Student: The target is a type II toxin-antitoxin system VapC family toxin from Streptosporangiaceae.

Target sequence: MSAPAQERSSVRLLEEPEGPPLLPSTILIEAGWTINRHMGPAVHAQFLDLITEEFELVDLLPVDVRRMAELVRLYKDARLDPADVSVVAVAERLGITQIATIDRRDFTLIRPRHVSAFRLLPEVFV

Starting minibinder: SYRGRIIFVPPSLLKADDDDDDDDSKFPFLTFLKFIERFLEEQGLEDTKMYRRVKKMIKEIES

Predicted structure:
């Protein structure tokens, strides 16, 4: 099954008008600080180059910040990661339903308003 | 249009107990690169520029 799926997926992505994966600018700053601290400025620059060359940055708008405040209040007992809250707000505004993340916790706890649940990638085997 | 697009979220070091996941937290860019590598493999996207670039970067950092 892997060979047909690999070949088909590759062709469809090149033919779709979807474009590169997205990265919110709030995530850029948080991840950049962490990378610089642990791996130094040369590796931090490599991260920034990768993002600018292979990803599309998306910025916050004032409406997203207001939505983030609502989410923080609504989920005050969960102590949500602020960067994850910004991702949810941006995703709601842009109609994005798919999030690629290693840490699924906050994205499973938050009920987005535009879809019943985010589709988290890669999919987890039970 | 953003329909069908995917947001990537690099690992956050602020939400983990630092003592429990030491190796991943010490090399956050490598962790992110390996996550991208795995994602592309599971999506069948090994025949892309991004995949080759990510694999090369991993090799360089680990060497």
């Amino acid at each position: 099954m892997s060979a047909p799926a690999q070949e088909r997926s590759s062709v469809r992505l090149l033919e779709e008008p979807e474009g590169p994966p997205l990265l919110p600018s709030t995530i850029l700053i948080e991840a950049g600080w962490t990378i610089n601290r642990h791996m130094g400025p040369a590796v931090h620059a490599q991260f920034l180059d990768l993002i600018t060359e292979e990803f599309e940055l998306v910025d916050l708008l004032p409406v997203d910040v207001r939505r983030m405040a609502e989410l923080v209040r609504l989920y005050k007992d969960a102590r949500l990661d602020p960067a994850d809250v910004s991702v949810v707000a941006v995703a709601e505004r842009l109609g994005i339903t798919q999030i690629a993340t290693i840490d699924r916790r906050d994205f499973t706890l938050i009920r987005p308003r535009h879809v019943s649940a985010f589709r988290l990638l890669p999919e987890v085997f039970v | 249009s953003y329909r069908g697009r995917i947001i990537f979220v690099p690992p956050s070091l602020l939400k983990a107990d630092d003592d429990d996941d030491d190796d991943d937290s010490k090399f956050p860019f490598l962790t992110f690169l390996k996550f991208i590598e795995r994602f592309l493999e599971e999506q069948g996207l090994e025949d892309t520029k991004m995949y080759r670039r990510v694999k090369k970067m991993i090799k360089e950092i680990e060497s």

Tutor: Every structure and outcome here comes from computational prediction, not from measurement.

Student: Does the R5→Y/L30→M variant outperform the starting design at binding?

Tutor: No, it is predicted to underperform. Binder R5 forms a salt bridge with target E56 and hydrogen bonds to the backbone of target E18 and P20. Tyrosine keeps some packing but loses those bonds. Binder position 30 only grazes the target either way, so losing arginine is the likelier cause.

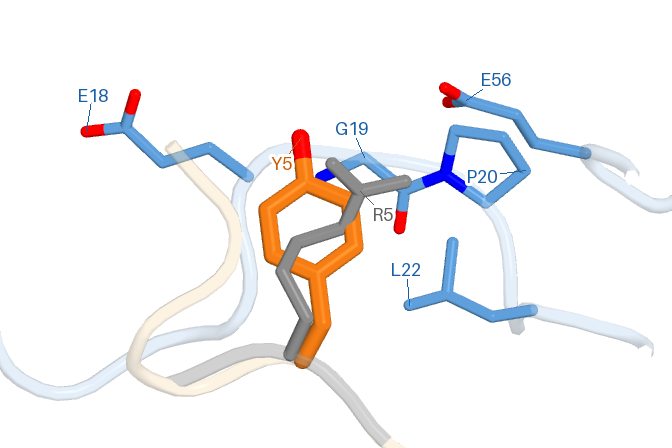
R5→Y, with the old side chain gray, the new one orange, and target residues including E18, P20 and E56 blue. These views use one predicted model apiece and draw its polar contacts as dashes; only those that persist from model to model count as bonds in the text.

Student: Judge the V9→N/M50→L variant: does binding to the target drop?

Tutor: No, predicted binding climbs, making this the running best. Binder V9 lies against target V87 and F107. Asparagine keeps the F107 contact and adds hydrogen bonds to target D84 and T101, plausibly satisfying polar groups that valine cannot. Binder L50 touches target E54 and F55 as methionine did. Either mutation could contribute.

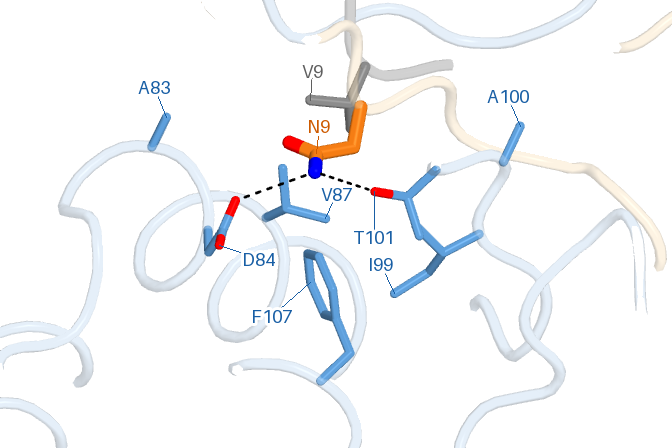
V9→N beside target D84, V87, T101 and F107.

Student: What's the binding outcome of R3→E/R5→Q/L45→K?

Tutor: A predicted reduction. Binder Q5 still bonds to the backbone of target P20 but lacks the charge to pair with target E56. Binder E3 finds no lasting partner, and K45 trades packing against target L13 and L14 for a salt bridge with target E18, apparently too little compensation.

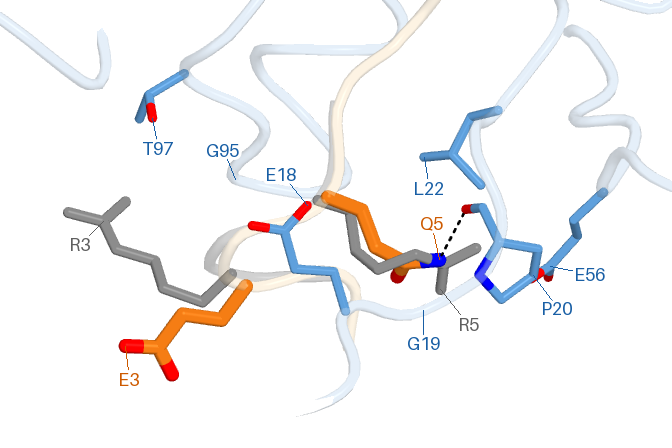
R5→Q and R3→E near target E18, P20 and E56.

Student: Tell me if I7→V/G44→Y/E46→I compromises binding.

Tutor: Yes, predicted binding is compromised. Binder I7 sits in a hydrophobic pocket, and the shorter valine keeps its backbone bonds but loses target V87 and I99. Binder positions 44 and 46 make no stable target contact before or after, though they could matter indirectly.

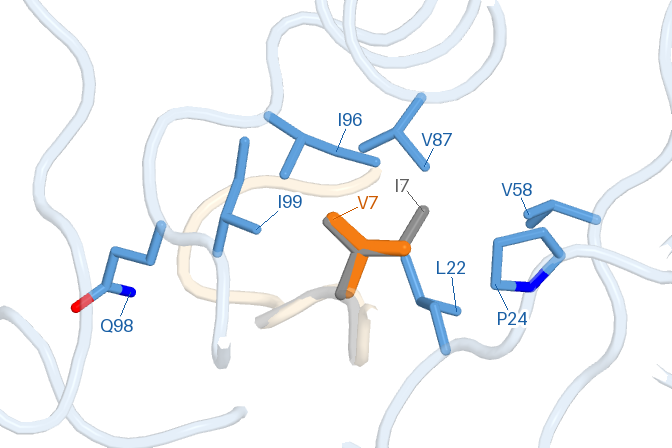
I7→V among target L22, P24, V87 and I99.

Student: Is the binder worse after Y2→I/K26→L/F32→L than the running best?

Tutor: Yes, it is predicted to bind worse. Binder Y2 covers target L22, L94 and I96, a patch isoleucine leaves. In the binder's second helix, F32 reaches target F47, L50 and I51, while leucine retains only F47. Both rings may supply needed reach. Binder position 26 stays peripheral.

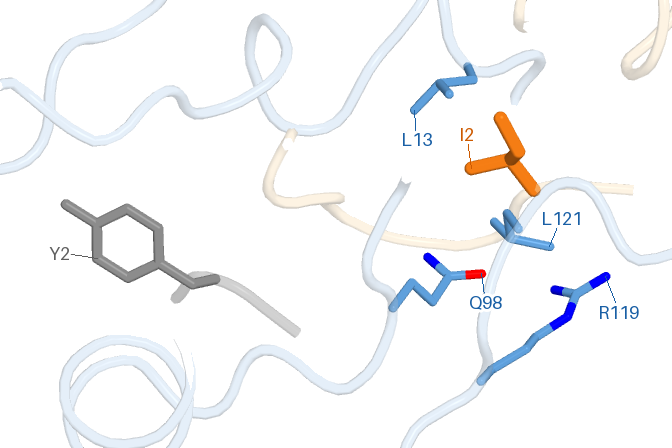
Y2→I near target Q98, R119 and L121, with the old binder laid onto the new pose.

Student: Describe the change in predicted affinity resulting from D47→H/R53→N.

Tutor: Predicted affinity falls. R53, in the binder's third helix, forms salt bridges with target E53 and E54 and leans on target L50. Short, neutral asparagine manages only a hydrogen bond to E54. That probably explains the fall, since binder position 47 has no steady partner.

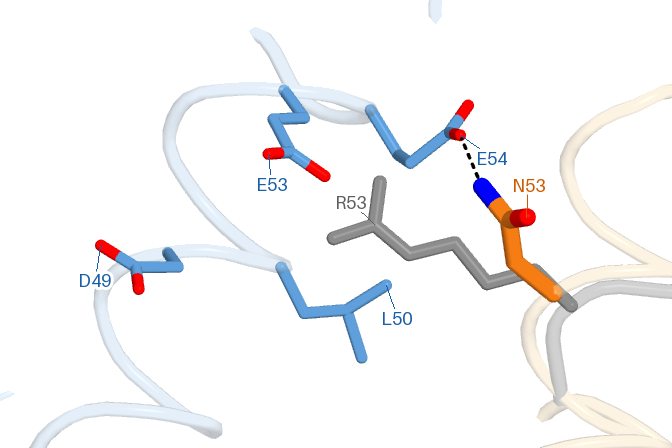
R53→N beside target L50, E53 and E54.

Student: Does the I6→A/I7→V variant outperform the running best?

Tutor: No, it underperforms in the prediction. Both positions keep their backbone bonds, but binder A6 loses packing against target P21, I99, A100 and L121, and binder V7 loses target I99. Backbone pairing seems to need side-chain bulk around it.

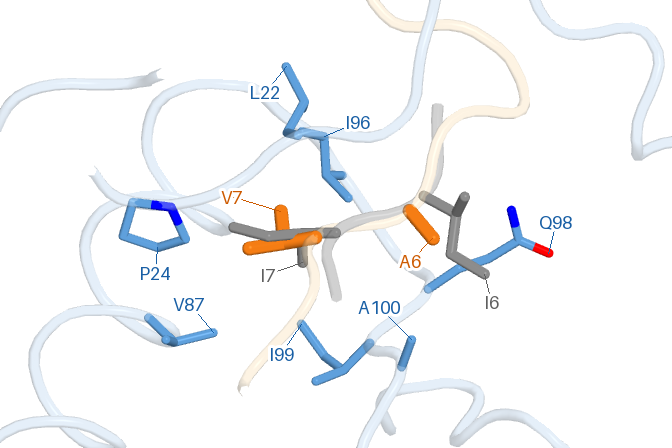
I6→A and I7→V with target L22, Q98, I99 and A100.

Student: Judge R3→H/R5→E/F29→Q: does binding drop?

Tutor: Yes, modelled binding drops. Charge reversal at binder position 5 removes the salt bridge to target E56. Binder F29 nestles among target I35, M39, V43, Q46, F47 and L50, whereas polar glutamine keeps only I35. Either loss could outweigh binder H3's new backbone bond to target Q98.

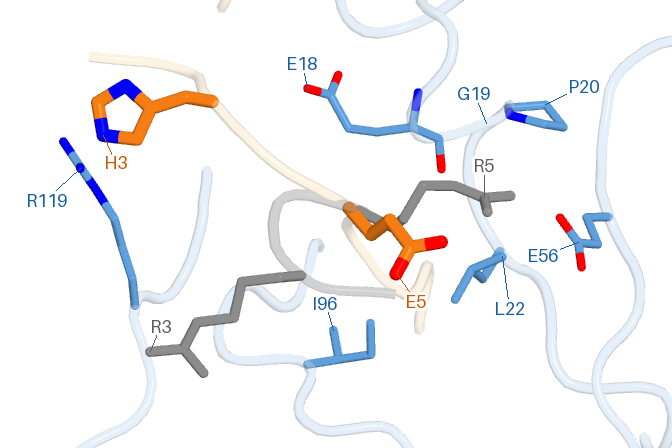
R5→E and R3→H near target E18, E56 and I96.

Student: What's the binding outcome of L14→D/S25→T?

Tutor: No meaningful shift is predicted, so the running best stays. Binder L14 rests against target E30 and W33, while aspartate merely brushes target T34. Binder T25 gains a backbone hydrogen bond to target H38. These changes may be minor, or may cancel.

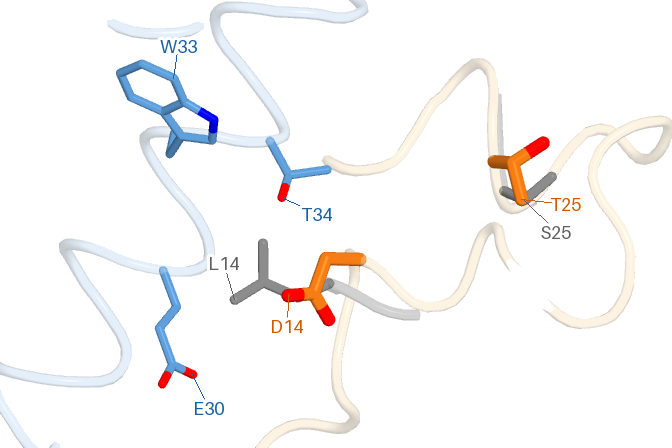
L14→D and S25→T with target E30, W33 and T34.

Student: Tell me if I7→N/L33→I/M57→F compromises binding.

Tutor: Yes, severely, according to the prediction. Binder N7 keeps the backbone bonds but loses target P24, V87, I96 and I99. A polar amide probably suits that greasy pocket poorly. Binder position 33 loses only a glancing contact and F57 adds target V43 and F47, though neither is tested alone.

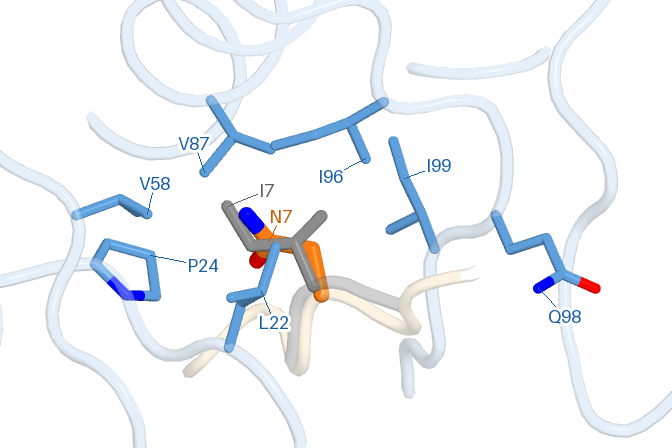
I7→N among target L22, P24, V87 and I96.

Student: Is the binder worse after I7→V/F8→P/F29→L than the running best?

Tutor: Yes, it is expected to bind far worse, and its pose shifts. Binder F8 touches target P21, F55 and A100 and pairs with the backbone of target L22. Proline, lacking an amide hydrogen, loses that bond and keeps only P21. Binder V7 and L29 also shed contacts, so the damage may be shared.

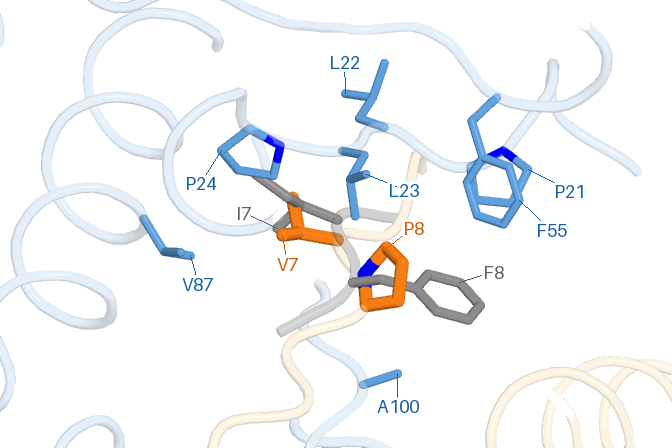
I7→V and F8→P beside target P21, L22 and F55.

Student: Describe the change in predicted affinity from Y2→L/R5→F/R53→M.

Tutor: Predicted affinity falls steeply, with a different pose. Binder F5 takes the pocket and the backbone bonds to target Q98 and A100 that binder I7 held, suggesting the segment slips out of register. Binder L2 leaves its hydrophobic patch, and M53 cannot form salt bridges with target E53 and E54.

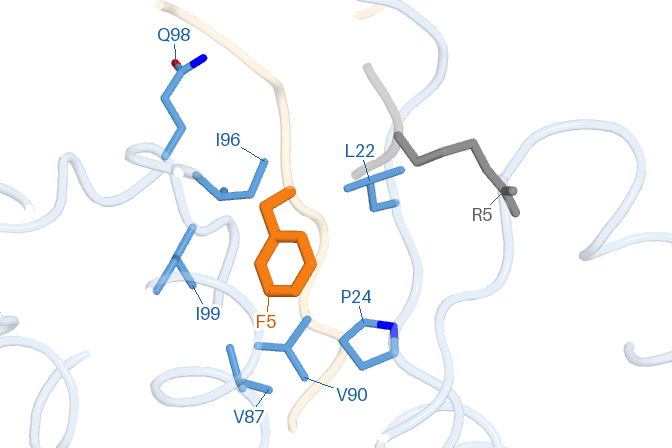
R5→F among target L22, V87 and I96, with the old binder laid onto the new pose.

Student: Does N9→K/L13→Y/G44→Y outperform the running best?

Tutor: No, it is computed to underperform. Binder K9 gains salt bridges with target D81 and D84, but binder Y13 loses leucine's hold on target A31, T34 and I35, and binder Y44 hardly reaches the target. The lost packing, or the cost of burying lysine, may outweigh the charge pairing.

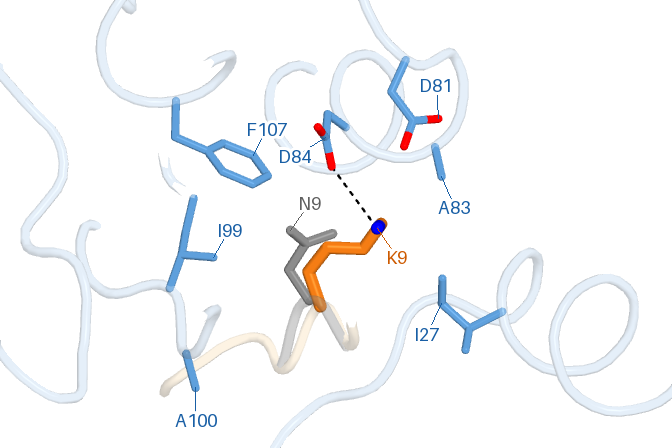
N9→K beside target D81, D84 and F107.

Student: Judge Y2→F/L50→K: does binding drop?

Tutor: Yes, predicted binding drops. Binder F2 preserves tyrosine's packing, which points toward binder position 50. There, lysine gains salt bridges with target E16 and E54 but gives up target F55. Hydrophobic cover for that ring may be worth more than the ion pairs.

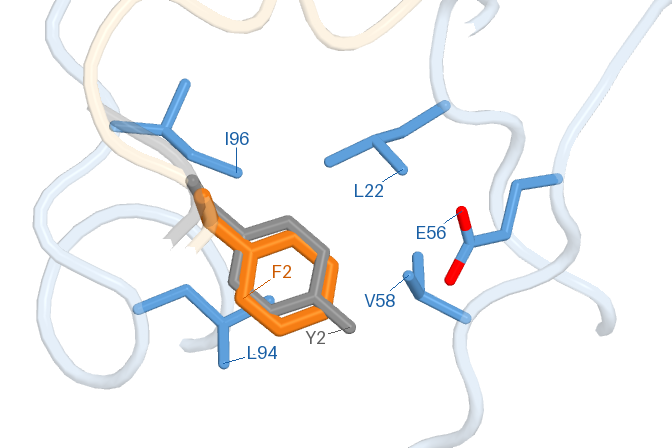
Y2→F against target L22, L94 and I96.

Student: What's the binding outcome of L14→A/F32→K?

Tutor: A large predicted reduction, with a shifted pose. Binder K32 abandons target F47, L50 and I51, an oily surface ill suited to a charge. Binder A14 loses target E30 and W33, but so did the tolerated aspartate variant, making position 32 the stronger suspect.

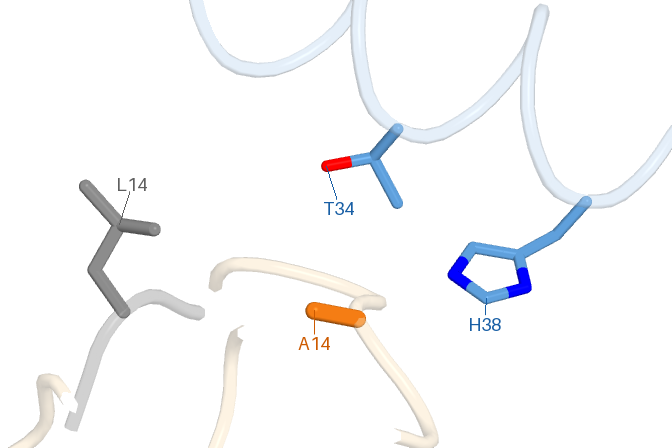
L14→A near target T34 and H38, with the old binder laid onto the new pose.

Student: Tell me if I7→V/F8→L/L45→P compromises binding.

Tutor: No, predicted binding is intact but no better, so the running best stays. Unlike proline, binder L8 keeps the backbone bond to target L22 and the contact with target F55, and adds target L23. Binder V7 and P45 lose some packing. Valine at position 7 is therefore tolerable, at least in this company.

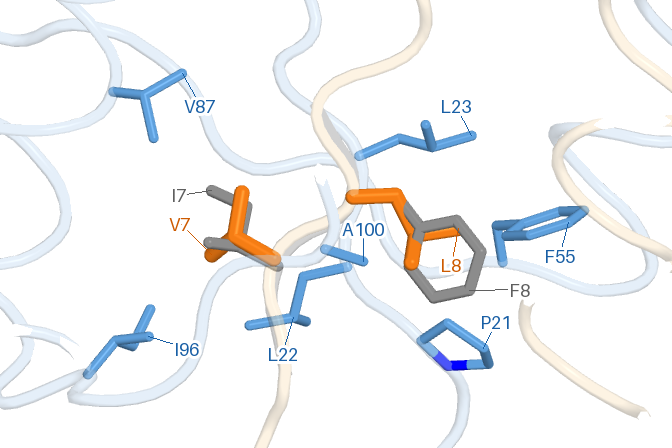
I7→V and F8→L with target L22, L23, F55 and V87.

Student: Is the binder worse after P11→L/S12→A/F39→V than the running best?

Tutor: No, it is predicted to bind better and becomes the running best. In the binder's first helix, position 11 moves from target I102 to I27 and E30, while A12 exchanges serine's hydrogen bond to target E30 for packing against target I102 and D103. Binder V39 still touches target A100 and L121. The first helix may sit more snugly, but no mutation can take sole credit.

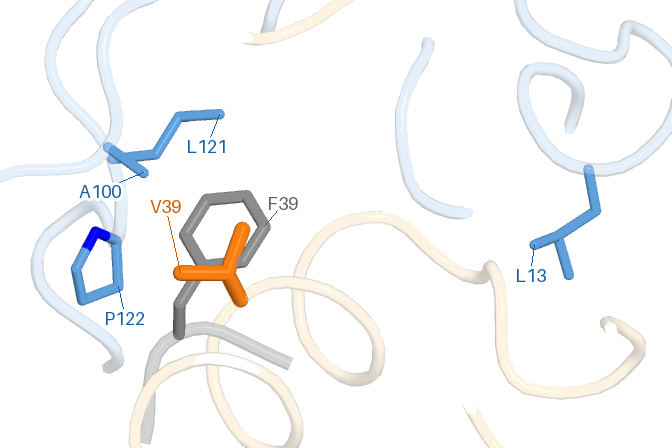
F39→V beside target A100, L121 and P122.

Student: Describe the change in predicted affinity from R5→H/I6→A/R53→V.

Tutor: Predicted affinity falls sharply. Replacing these arginines removes the salt bridges to target E56, E53 and E54, and binder A6 no longer reaches target A100 or L121. Each loss echoes an earlier weakened variant, and they probably add up.

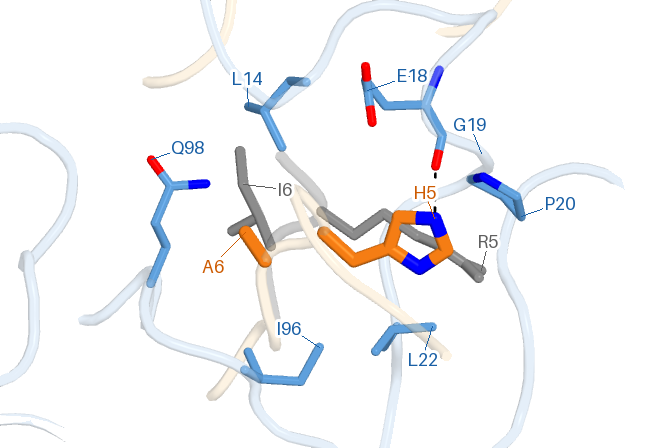
R5→H and I6→A near target E18, L22 and Q98.

Student: Does N9→Y/F35→R outperform the running best?

Tutor: No, it is predicted to underperform by a wide margin. Binder Y9 still hydrogen bonds to target D84 and gains packing, so its contacts don't explain the fall. Binder R35 loses phenylalanine's contacts with target A100, T101 and P122, touching only I102. Charge there may be costly, though tyrosine's bulk could also hurt.

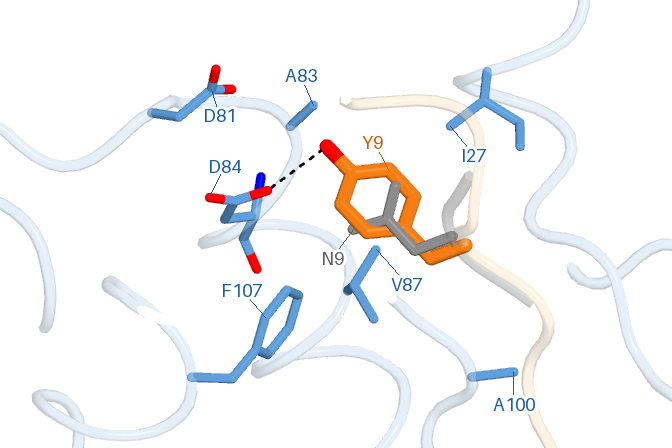
N9→Y among target I27, D84, V87 and F107.

Student: Which design is best overall?

Tutor: The one carrying V9→N/P11→L/S12→A/F39→V/M50→L. It is predicted to bind far better than the start, with a confidently modelled interface.

Its sequence: SYRGRIIFNPLALLKADDDDDDDDSKFPFLTFLKFIERVLEEQGLEDTKLYRRVKKMIKEIES

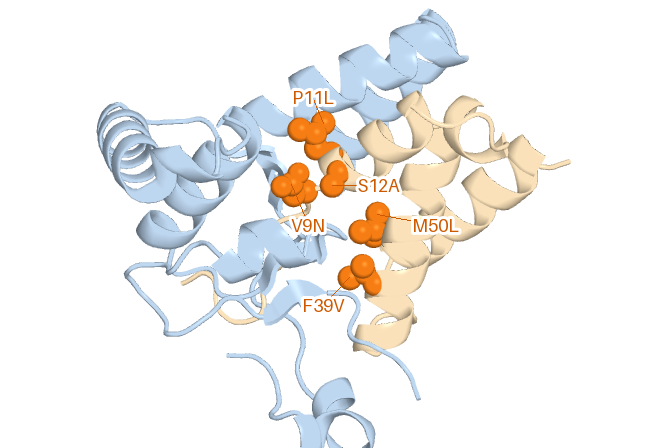
The final complex, with the target pale blue, the binder pale orange and side chains that differ from the start as orange spheres.

Student: What does this target want from a binder?

Tutor: The predictions favor an extended segment at binder positions 6 to 9, paired with the backbone of target L22, Q98 and A100. It does best with isoleucine at 6 and 7, phenylalanine or leucine at 8, and asparagine at 9 facing target D84.

Around it, they favor an aromatic ring at binder position 2, phenylalanines at 29, 32 and 35, and leucine at 50 to cover largely hydrophobic surfaces. Arginines at binder positions 5 and 53 match target E56, E53 and E54, and binder L11, A12 and V39 are favored as a set.

They disfavor removing those arginines, alanine at binder position 6, proline at 8, and polar or charged side chains at 7, 29, 32, 35 or 50. Because the mutations come in groups, each preference is an inference, but variants that trade hydrophobic packing for new salt bridges repeatedly fare worse.